Interviewer: The starting design is an antibody Fv against a DUF5615 domain-containing protein from the Bacteroidota/Chlorobiota group.

Target: MNFLVDVNLPKHFSFFNHSNFLHLVDINPCMTDEEVWDYALEKGYTILTKDSDFYYKCLKNKVSPKIIQFRLGNVTLKQLHEYFKEHWEELVRQIEQATLVLAERDKLTILV

Starting design: VH: QITLKESGPTLVKPTQTLTLTCTVSGFSLTDYAVHWIRQPPGKALEWLGVIYVNGGTKYNAAFMSRLTITKDNSKNQVVLTMNNMDPVDTATYYCARTGIIYMSFAYWGQGTLVTVSS VL: DIQMTQSPSSLSASVGDRVTITCKASQDISNKLAWYQQKPGKAPKLLIYDASNRFTGVPDRFSGSGYGTDFTFTISSLQPEDIATYFCQQTKKYPGTFGQGTKLEIK

In silico complex, binder last:
């Protein structure tokens, strides 16, 4: 599974230092949400984002890329790394069978 | 090496259904969408539709009532079906894939000419 | 749909000439325009994407410019192998509409 990392997630986050992750800053940081959406559909990427715009777009479209939206608030890189280390495997398992996962500190919300 | 190749009938009678197969190699249909584009003789290219990695489709509104795109990932095949063919549908039909950039088609099949006549 | 109008429809030039082809969009497409070369009986070949970026392996004599609605494609020094039809495509919105083409011949 390959991931498209939105500009609102850190580029210099060691967890994203793997070939499965493509950060939008490395492609075009000025891509519109529509362009990011279509790119993800074209290439089969799962979108990783903090932005709710992809959530609302997913609700109103029959054809959607897979999306993981993080709702963690203001966290340090250390806190973000701890969250990913603890939860990443479960997030991947859930999104494999779903279209949207909302990732919060103490719960996941899943839309099939 | 990335390749796409169209196959199917080259002559179709009016009202019949056209079925074309695009066979791909050098990439997986689980990694890239495939588009269909046609070119009537001496005329501009026309985008017909796309099948995405997840199996979702999008069609040009001018054709969507008669057009279906399906795929089989394990066979590396994408299938175009177009109902109720008419002589104005005579064209070279291409399957194509984008490169890095959205809607810019870097890889094309050789095309197949489909003639629609009585 | 966004309409693409190309001019001229045909063009005759000598080897070494600078050739210019224009493309006009019916509405603002920012820089989302591609240029293709098509030789008779062959599939199109992508030359330029996002108005001005050459695709991999495309010679330096091919260039593009423009933003909004008015776009230009230039061959700086025409070569014998450049005989083809050239056409633009808007890449802003589905359906990605194509210009009708410019047939380029060498005198």
């Amino acid at each position: 599974m390959n991931f498209l990392v939105d500009v609102n997630l850190p580029k210099h986050f060691s967890f994203f230092n793997h070939s499965n992750f493509l950060h939008l800053v490395d492609i075009n940081p000025c891509m519109t949400d529509e362009e990011v959406w279509d790119y993800a559909l074209e290439k089969g990427y799962t979108i990783l984002t903090k932005d709710s715009d992809f959530y609302y777009k997913c609700l109103k479209n029959k054809v959607s890329p897979k999306i993981i939206q993080f709702r963690l608030g203001n966290v340090t890189l250390k806190q973000l790394h701890e969250y990913f280390k603890e939860h990443w495997e479960e997030l991947v398992r859930q999104i494999e069978q779903a279209t949207l996962v909302l990732a919060e500190r103490d719960k996941l919300t899943i839309l099939v | 090496q990335i390749t796409l190749k169209e196959s199917g009938p080259t002559l179709v009678k009016p009202t019949q259904t056209l079925t074309l197969t695009c066979t791909v190699s050098g990439f997986s249909l689980t990694d890239y969408a495939v588009h269909w584009i046609r070119q009537p003789p001496g005329k501009a290219l026309e985008w017909l539709g796309v099948i995405y990695v997840n199996g979702g489709t999008k069609y040009n509104a001018a054709f969507m009532s008669r057009l279906t795109i399906t795929k089989d990932n394990s066979k590396n095949q994408v299938v175009l079906t177009m109902n109720n063919m008419d002589p104005v549908d005579t064209a070279t039909y291409y399957c194509a894939r984008t490169g890095i950039i959205y809607m810019s088609f870097a890889y094309w099949g050789q095309g197949t000419l489909v003639t629609v006549s009585s | 749909d966004i309409q693409m109008t190309q001019s001229p429809s045909s063009l005759s030039a000598s080897v070494g000439d600078r050739v210019t082809i224009t493309c006009k969009a019916s509405q603002d497409i920012s820089n989302k325009l591609a240029w293709y070369q098509q030789k008779p009986g062959k599939a199109p070949k992508l030359l330029i994407y996002d108005a001005s970026n050459r695709f991999t392996g495309v010679p330096d004599r091919f260039s593009g410019s423009g933003y909004g609605t008015d776009f230009t494609f230039t061959i700086s020094s025409l070569q014998p192998e450049d005989i083809a039809t050239y056409f633009c495509q808007q890449t802003k919105k589905y359906p990605g509409t194509f210009g009708q083409g410019t047939k380029l011949e060498i005198k």

How does it sit?

Designer: All structures and binding changes here are computed, with no measurement to confirm them. With each chain numbered sequentially, heavy H35, heavy T98, light Y94 and the heavy A33 backbone hydrogen-bond to E42 on a target helix. Heavy Y52 lies against target L41, E42 and V63, and light K32 forms a salt bridge with target E35.

Interviewer: The first trial pairs heavy V53->N and I100->G. The valine rests on target G44, and the isoleucine grazes target Y39 and K43. Would binding be worse or better?

Designer: Predicted worse, so the start remains the parent, our best design so far. No reliable pose emerges. Lost nonpolar contact or a floppier loop could be responsible.

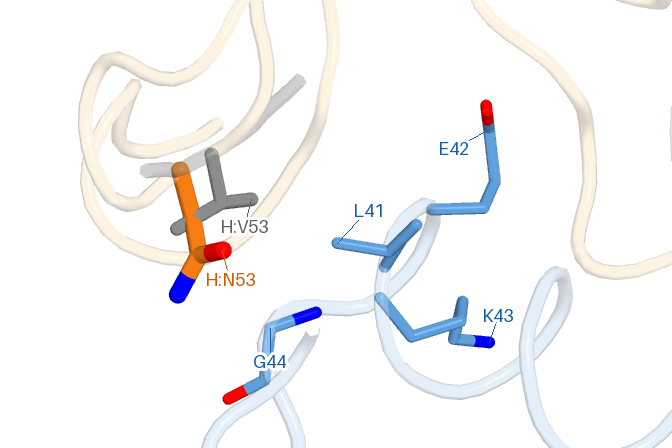
Heavy V53->N is shown with the old side chain gray, the new one orange, and target L41, E42, K43 and G44 blue. Throughout, dashed lines are the polar contacts of just the one model drawn; a bond that most other predictions lack is treated as absent in the text.

Interviewer: Heavy Y102 leans on target D38. What does Y102->D do to binding strength?

Designer: Predicted strength increases greatly, making this the parent. The heavy D102 backbone and heavy T98 hydrogen-bond to target K43, and the heavy I101 backbone to target Y39. Heavy T98 also settles against target E42, while heavy Y32 leaves target K43. Removing the bulky ring may let the loop seat better.

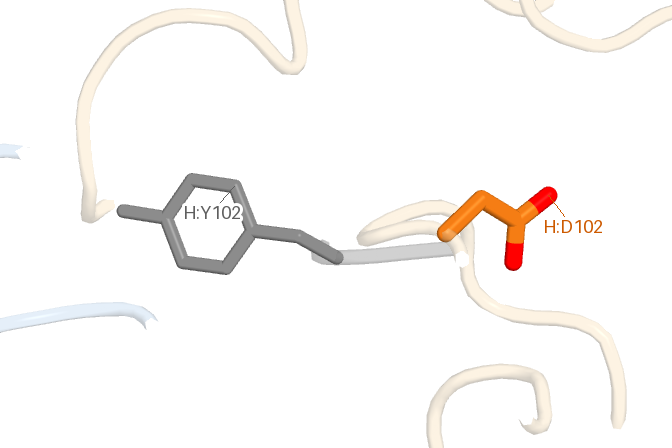
Heavy Y102->D is shown with the old binder laid onto the new pose.

Interviewer: Heavy D31 only brushes target K43. Is D31->S likely to gain or lose affinity?

Designer: It is expected to gain, and it carries forward. Serine makes the same faint contact, so the contacts don't explain the improvement.

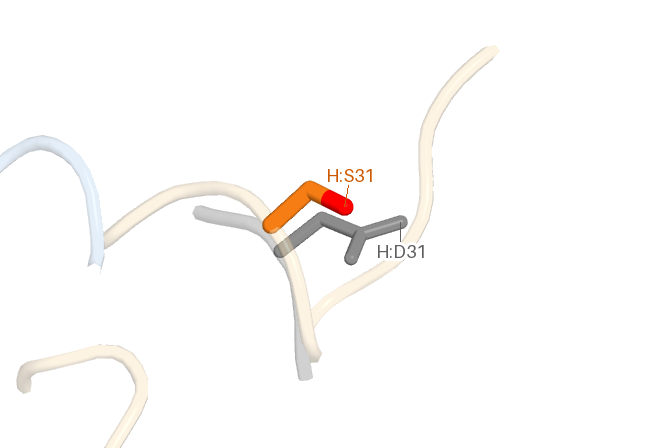
Heavy D31->S is shown in close-up.

Interviewer: Heavy V50 has no steady target contact, while heavy Y52 meets target L41 and V63. Is V50->E with Y52->W deleterious?

Designer: Yes, severely in the prediction, and the parent stays. The variant cannot be placed with confidence. Glutamate might repel target E42, or tryptophan might overfill the tyrosine's space.

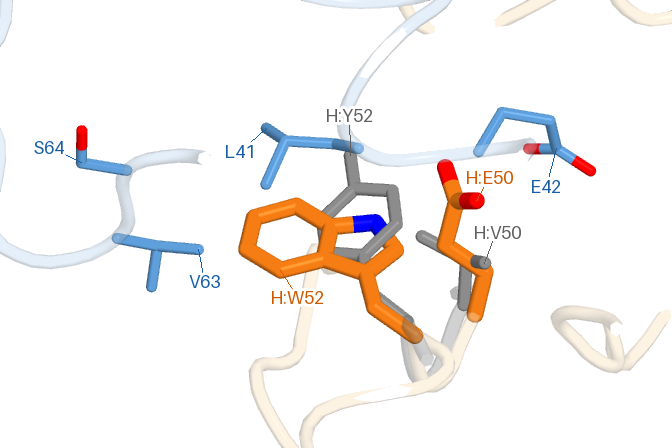
Heavy V50->E and Y52->W are laid onto the parent's pose beside target L41, E42, V63 and S64.

Interviewer: Heavy I100 skims target Y39 and K43, and light Y94 now rests on target D38. Would heavy I100->D with light Y94->M bind worse or better?

Designer: Better, as modelled, and both replacements join the parent. Heavy D100 remains peripheral, while the light M94 backbone hydrogen-bonds to target D38. A flexible side chain may let that backbone approach, but neither replacement can be credited alone.

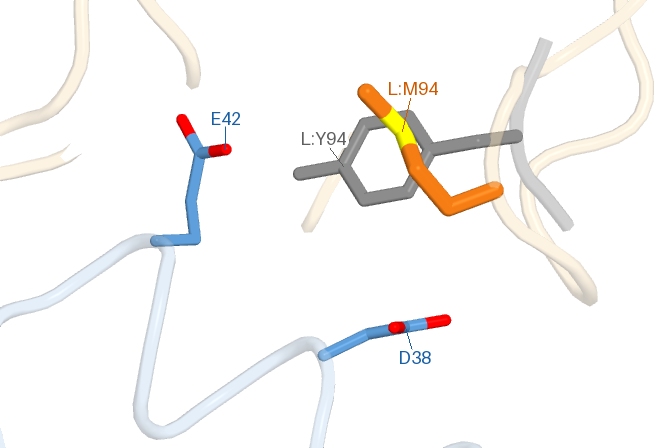
Light Y94->M appears with target D38 and E42.

Interviewer: Heavy I101 hydrogen-bonds to target Y39 through its backbone. What is the impact of I101->M?

Designer: Computed binding strength is essentially unaffected, so the parent keeps isoleucine. Methionine preserves the bond and reaches target L22, a contact that apparently adds little.

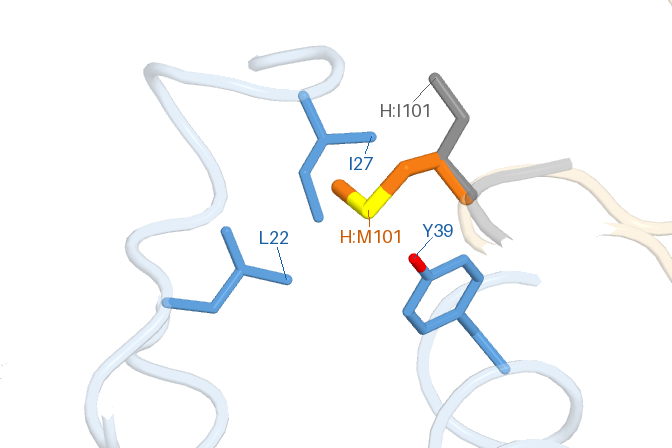
Heavy I101->M appears with target L22, I27 and Y39.

Interviewer: Heavy V50 now just reaches target E42. Should V50->Y gain or lose affinity?

Designer: A large loss is expected, and valine stays. The pose is uncertain, but both larger residues tried here accompany steep losses, suggesting little room beside target E42.

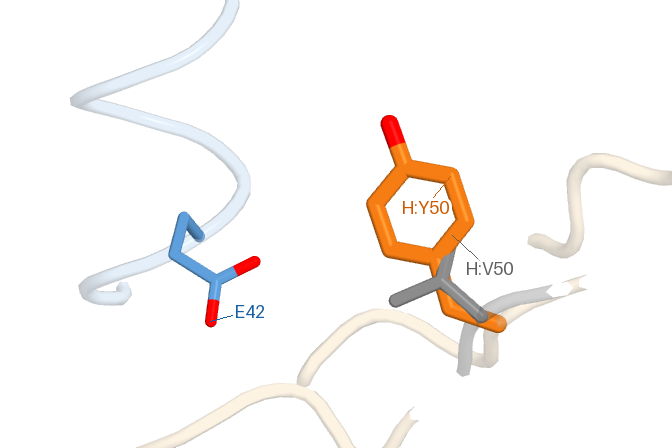
Heavy V50->Y appears with target E42.

Interviewer: Heavy Y52 covers target L41, E42 and V63. Does Y52->V harm binding?

Designer: Yes, the predicted harm is large. Valine retains only target L41. Light K92 also stops packing against target E35, and light M94 loses its bond to target D38. A short side chain probably cannot span the patch that the ring covers.

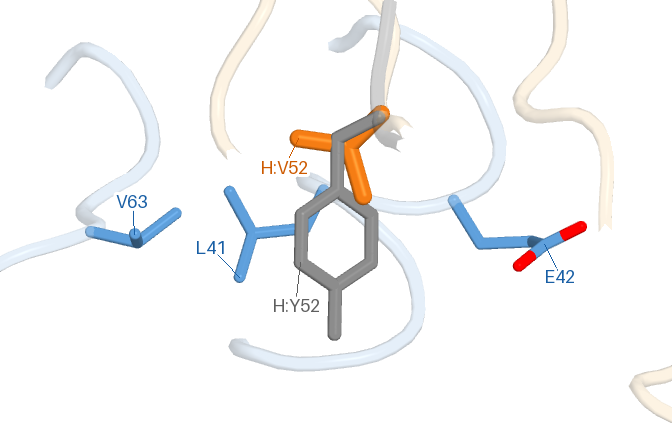
Heavy Y52->V appears with target L41, E42 and V63.

Interviewer: The heavy D102 backbone bonds to target K43. Would D102->L make binding worse or better?

Designer: Neither, by prediction, so aspartate stays. Leucine keeps that bond, although heavy I101 loses its bond to target Y39. The earlier gain here seems not to require a negative charge.

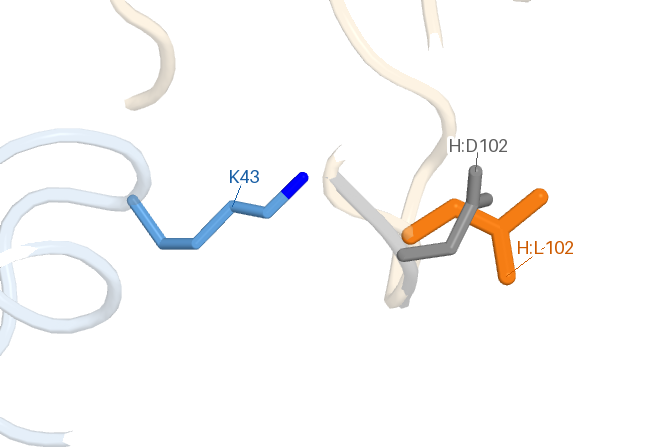
Heavy D102->L appears with target K43.

Interviewer: Heavy T98 hydrogen-bonds to target E42 and K43, and the heavy I101 backbone to target Y39. How do T98->L and I101->D together affect binding?

Designer: Modelled strength decreases sharply. Leucine still touches target E42, aspartate only grazes target K43, and those bonds disappear. Packing of heavy Y32 against target K43 and heavy H35 against target E42 goes too. Losing threonine's hydroxyl is a plausible cause, though aspartate may contribute.

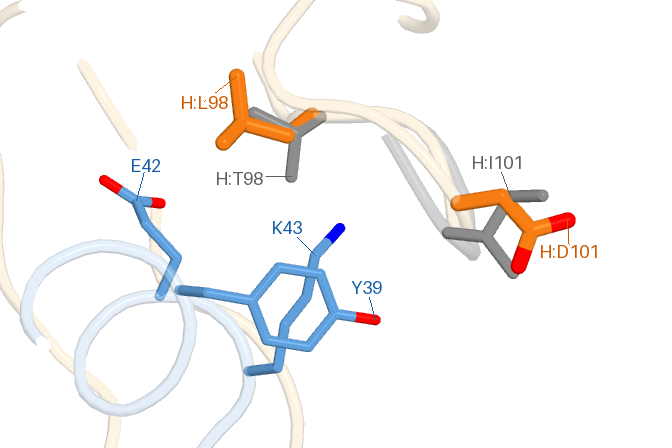
Heavy T98->L and I101->D appear with target Y39, E42 and K43.

Interviewer: Heavy Y52 spans target L41, E42 and V63, and the heavy G99 backbone bonds to target K43. Is Y52->F with G99->N likely to gain or lose affinity?

Designer: It is predicted to lose. Both positions keep their contacts, but heavy Y32 leaves target K43 and light M94 loses its bond to target D38. The missing hydroxyl or the added side chain could shift the fit.

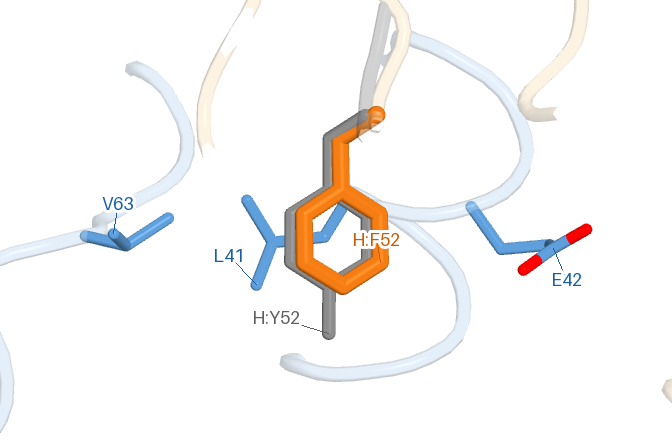
Heavy Y52->F appears with target L41, E42 and V63.

Interviewer: Beside heavy G99 and its bond to target K43, heavy D100 brushes target Y39 and K43. Is G99->Y with D100->Y deleterious?

Designer: Yes, strongly, as computed. The tyrosines preserve those contacts, but backbone bonds from heavy I101 to target Y39 and light M94 to target D38 vanish. Either ring might displace the loop.

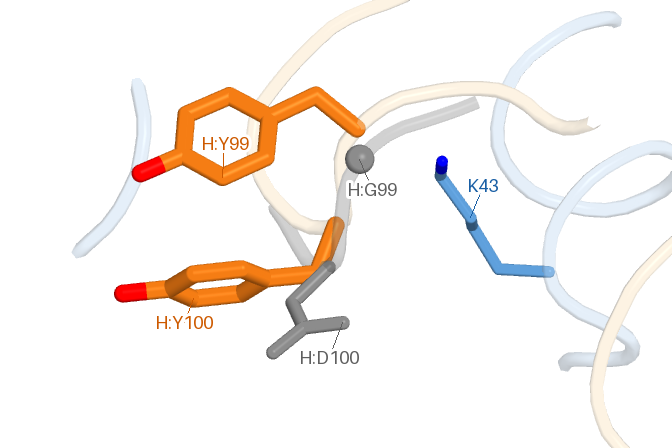
Heavy G99->Y and D100->Y appear with target K43.

Interviewer: Heavy Y52->N replaces the ring lying across target L41, E42 and V63. Would that be worse or better?

Designer: Far worse, by prediction, with no dependable pose. A small polar amide is probably a poor partner for the target's leucine and valine.

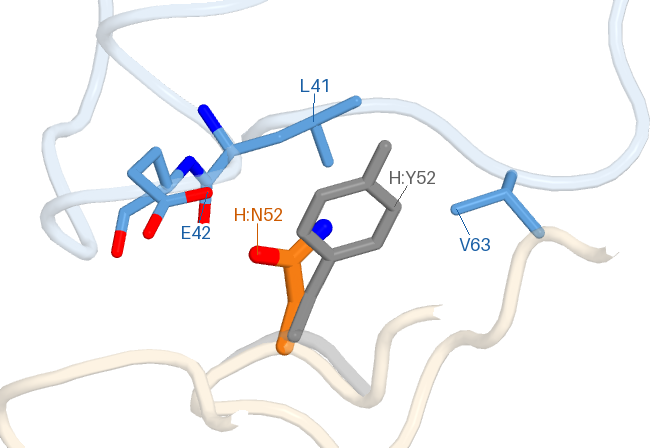
Heavy Y52->N is laid onto the parent's pose beside target L41, E42 and V63.

Interviewer: Heavy T57 scarcely meets target V63, while heavy T98 bonds to target E42 and K43. What is the impact of T57->K with T98->L?

Designer: Predicted binding strength falls steeply. Lysine stays marginal, and leucine touches target E42 without either bond. Heavy D100 gains a backbone bond to target K43, but heavy I101 and light M94 lose theirs, and heavy H35 packing against target E42 goes. Both T98->L variants fare poorly, which implicates the hydroxyl without isolating it.

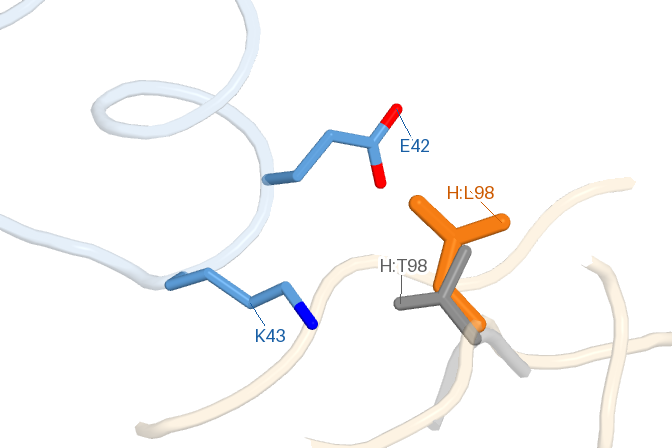
Heavy T98->L appears with target E42 and K43.

Interviewer: Heavy T98->D with I101->L changes residues that bond to target E42, K43 and Y39. Should affinity rise or fall?

Designer: It is expected to fall a long way, and the pose is unresolved. Aspartate near target E42 could bring like charges together, though leucine's share is unknown.

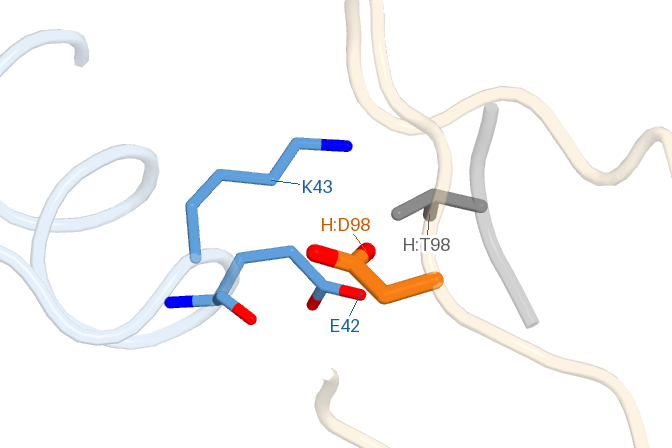
Heavy T98->D is laid onto the parent's pose beside target E42 and K43.

Interviewer: Heavy D102 holds target K43 through its backbone. Is D102->N deleterious?

Designer: No, it is predicted to be about neutral, and the parent stands. Asparagine keeps the bond, though light K92 packing against target E35 and the light M94 bond to target D38 drop out. A backbone contact plausibly tolerates several side chains.

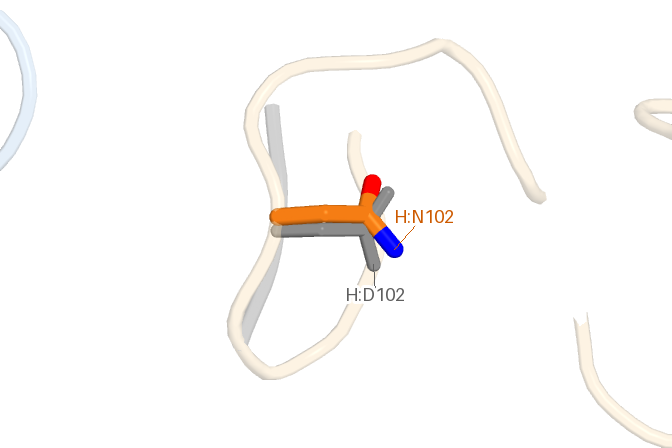
Heavy D102->N is shown in close-up.

Interviewer: Which design ranks best overall?

Designer: The one carrying heavy D31->S, I100->D and Y102->D with light Y94->M. Its predicted binding is far better than the start's, and its interface is modelled with confidence.

Final design: VH: QITLKESGPTLVKPTQTLTLTCTVSGFSLTSYAVHWIRQPPGKALEWLGVIYVNGGTKYNAAFMSRLTITKDNSKNQVVLTMNNMDPVDTATYYCARTGDIDMSFAYWGQGTLVTVSS VL: DIQMTQSPSSLSASVGDRVTITCKASQDISNKLAWYQQKPGKAPKLLIYDASNRFTGVPDRFSGSGYGTDFTFTISSLQPEDIATYFCQQTKKMPGTFGQGTKLEIK

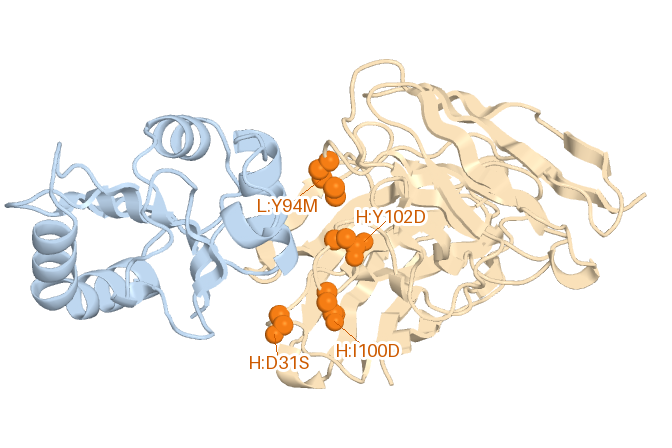
The whole final complex shows the target pale blue, the binder pale orange, and side chains differing from the start as orange spheres.

Interviewer: What does this target want from a binder?

Designer: The predictions favor hydrogen bonds around target E42 and K43, from histidine at heavy 35, a small hydroxyl-bearing threonine at heavy 98, and the backbones of heavy A33, G99 and D102. They favor tyrosine at heavy 52, spanning target L41, E42 and V63. Further along the helix, heavy M103 lies against target D38, Y39 and E42, light K92 pairs with target E35, and the light M94 backbone bonds to target D38.

Heavy 101 accepts isoleucine or methionine, and heavy 102 accepts aspartate, asparagine or leucine, with tyrosine disfavored. The predictions argue against bulk at heavy 50 and small residues at heavy 52. On the weaker evidence of paired replacements, they also favor keeping heavy V53 and G99, and avoiding leucine or aspartate at heavy 98.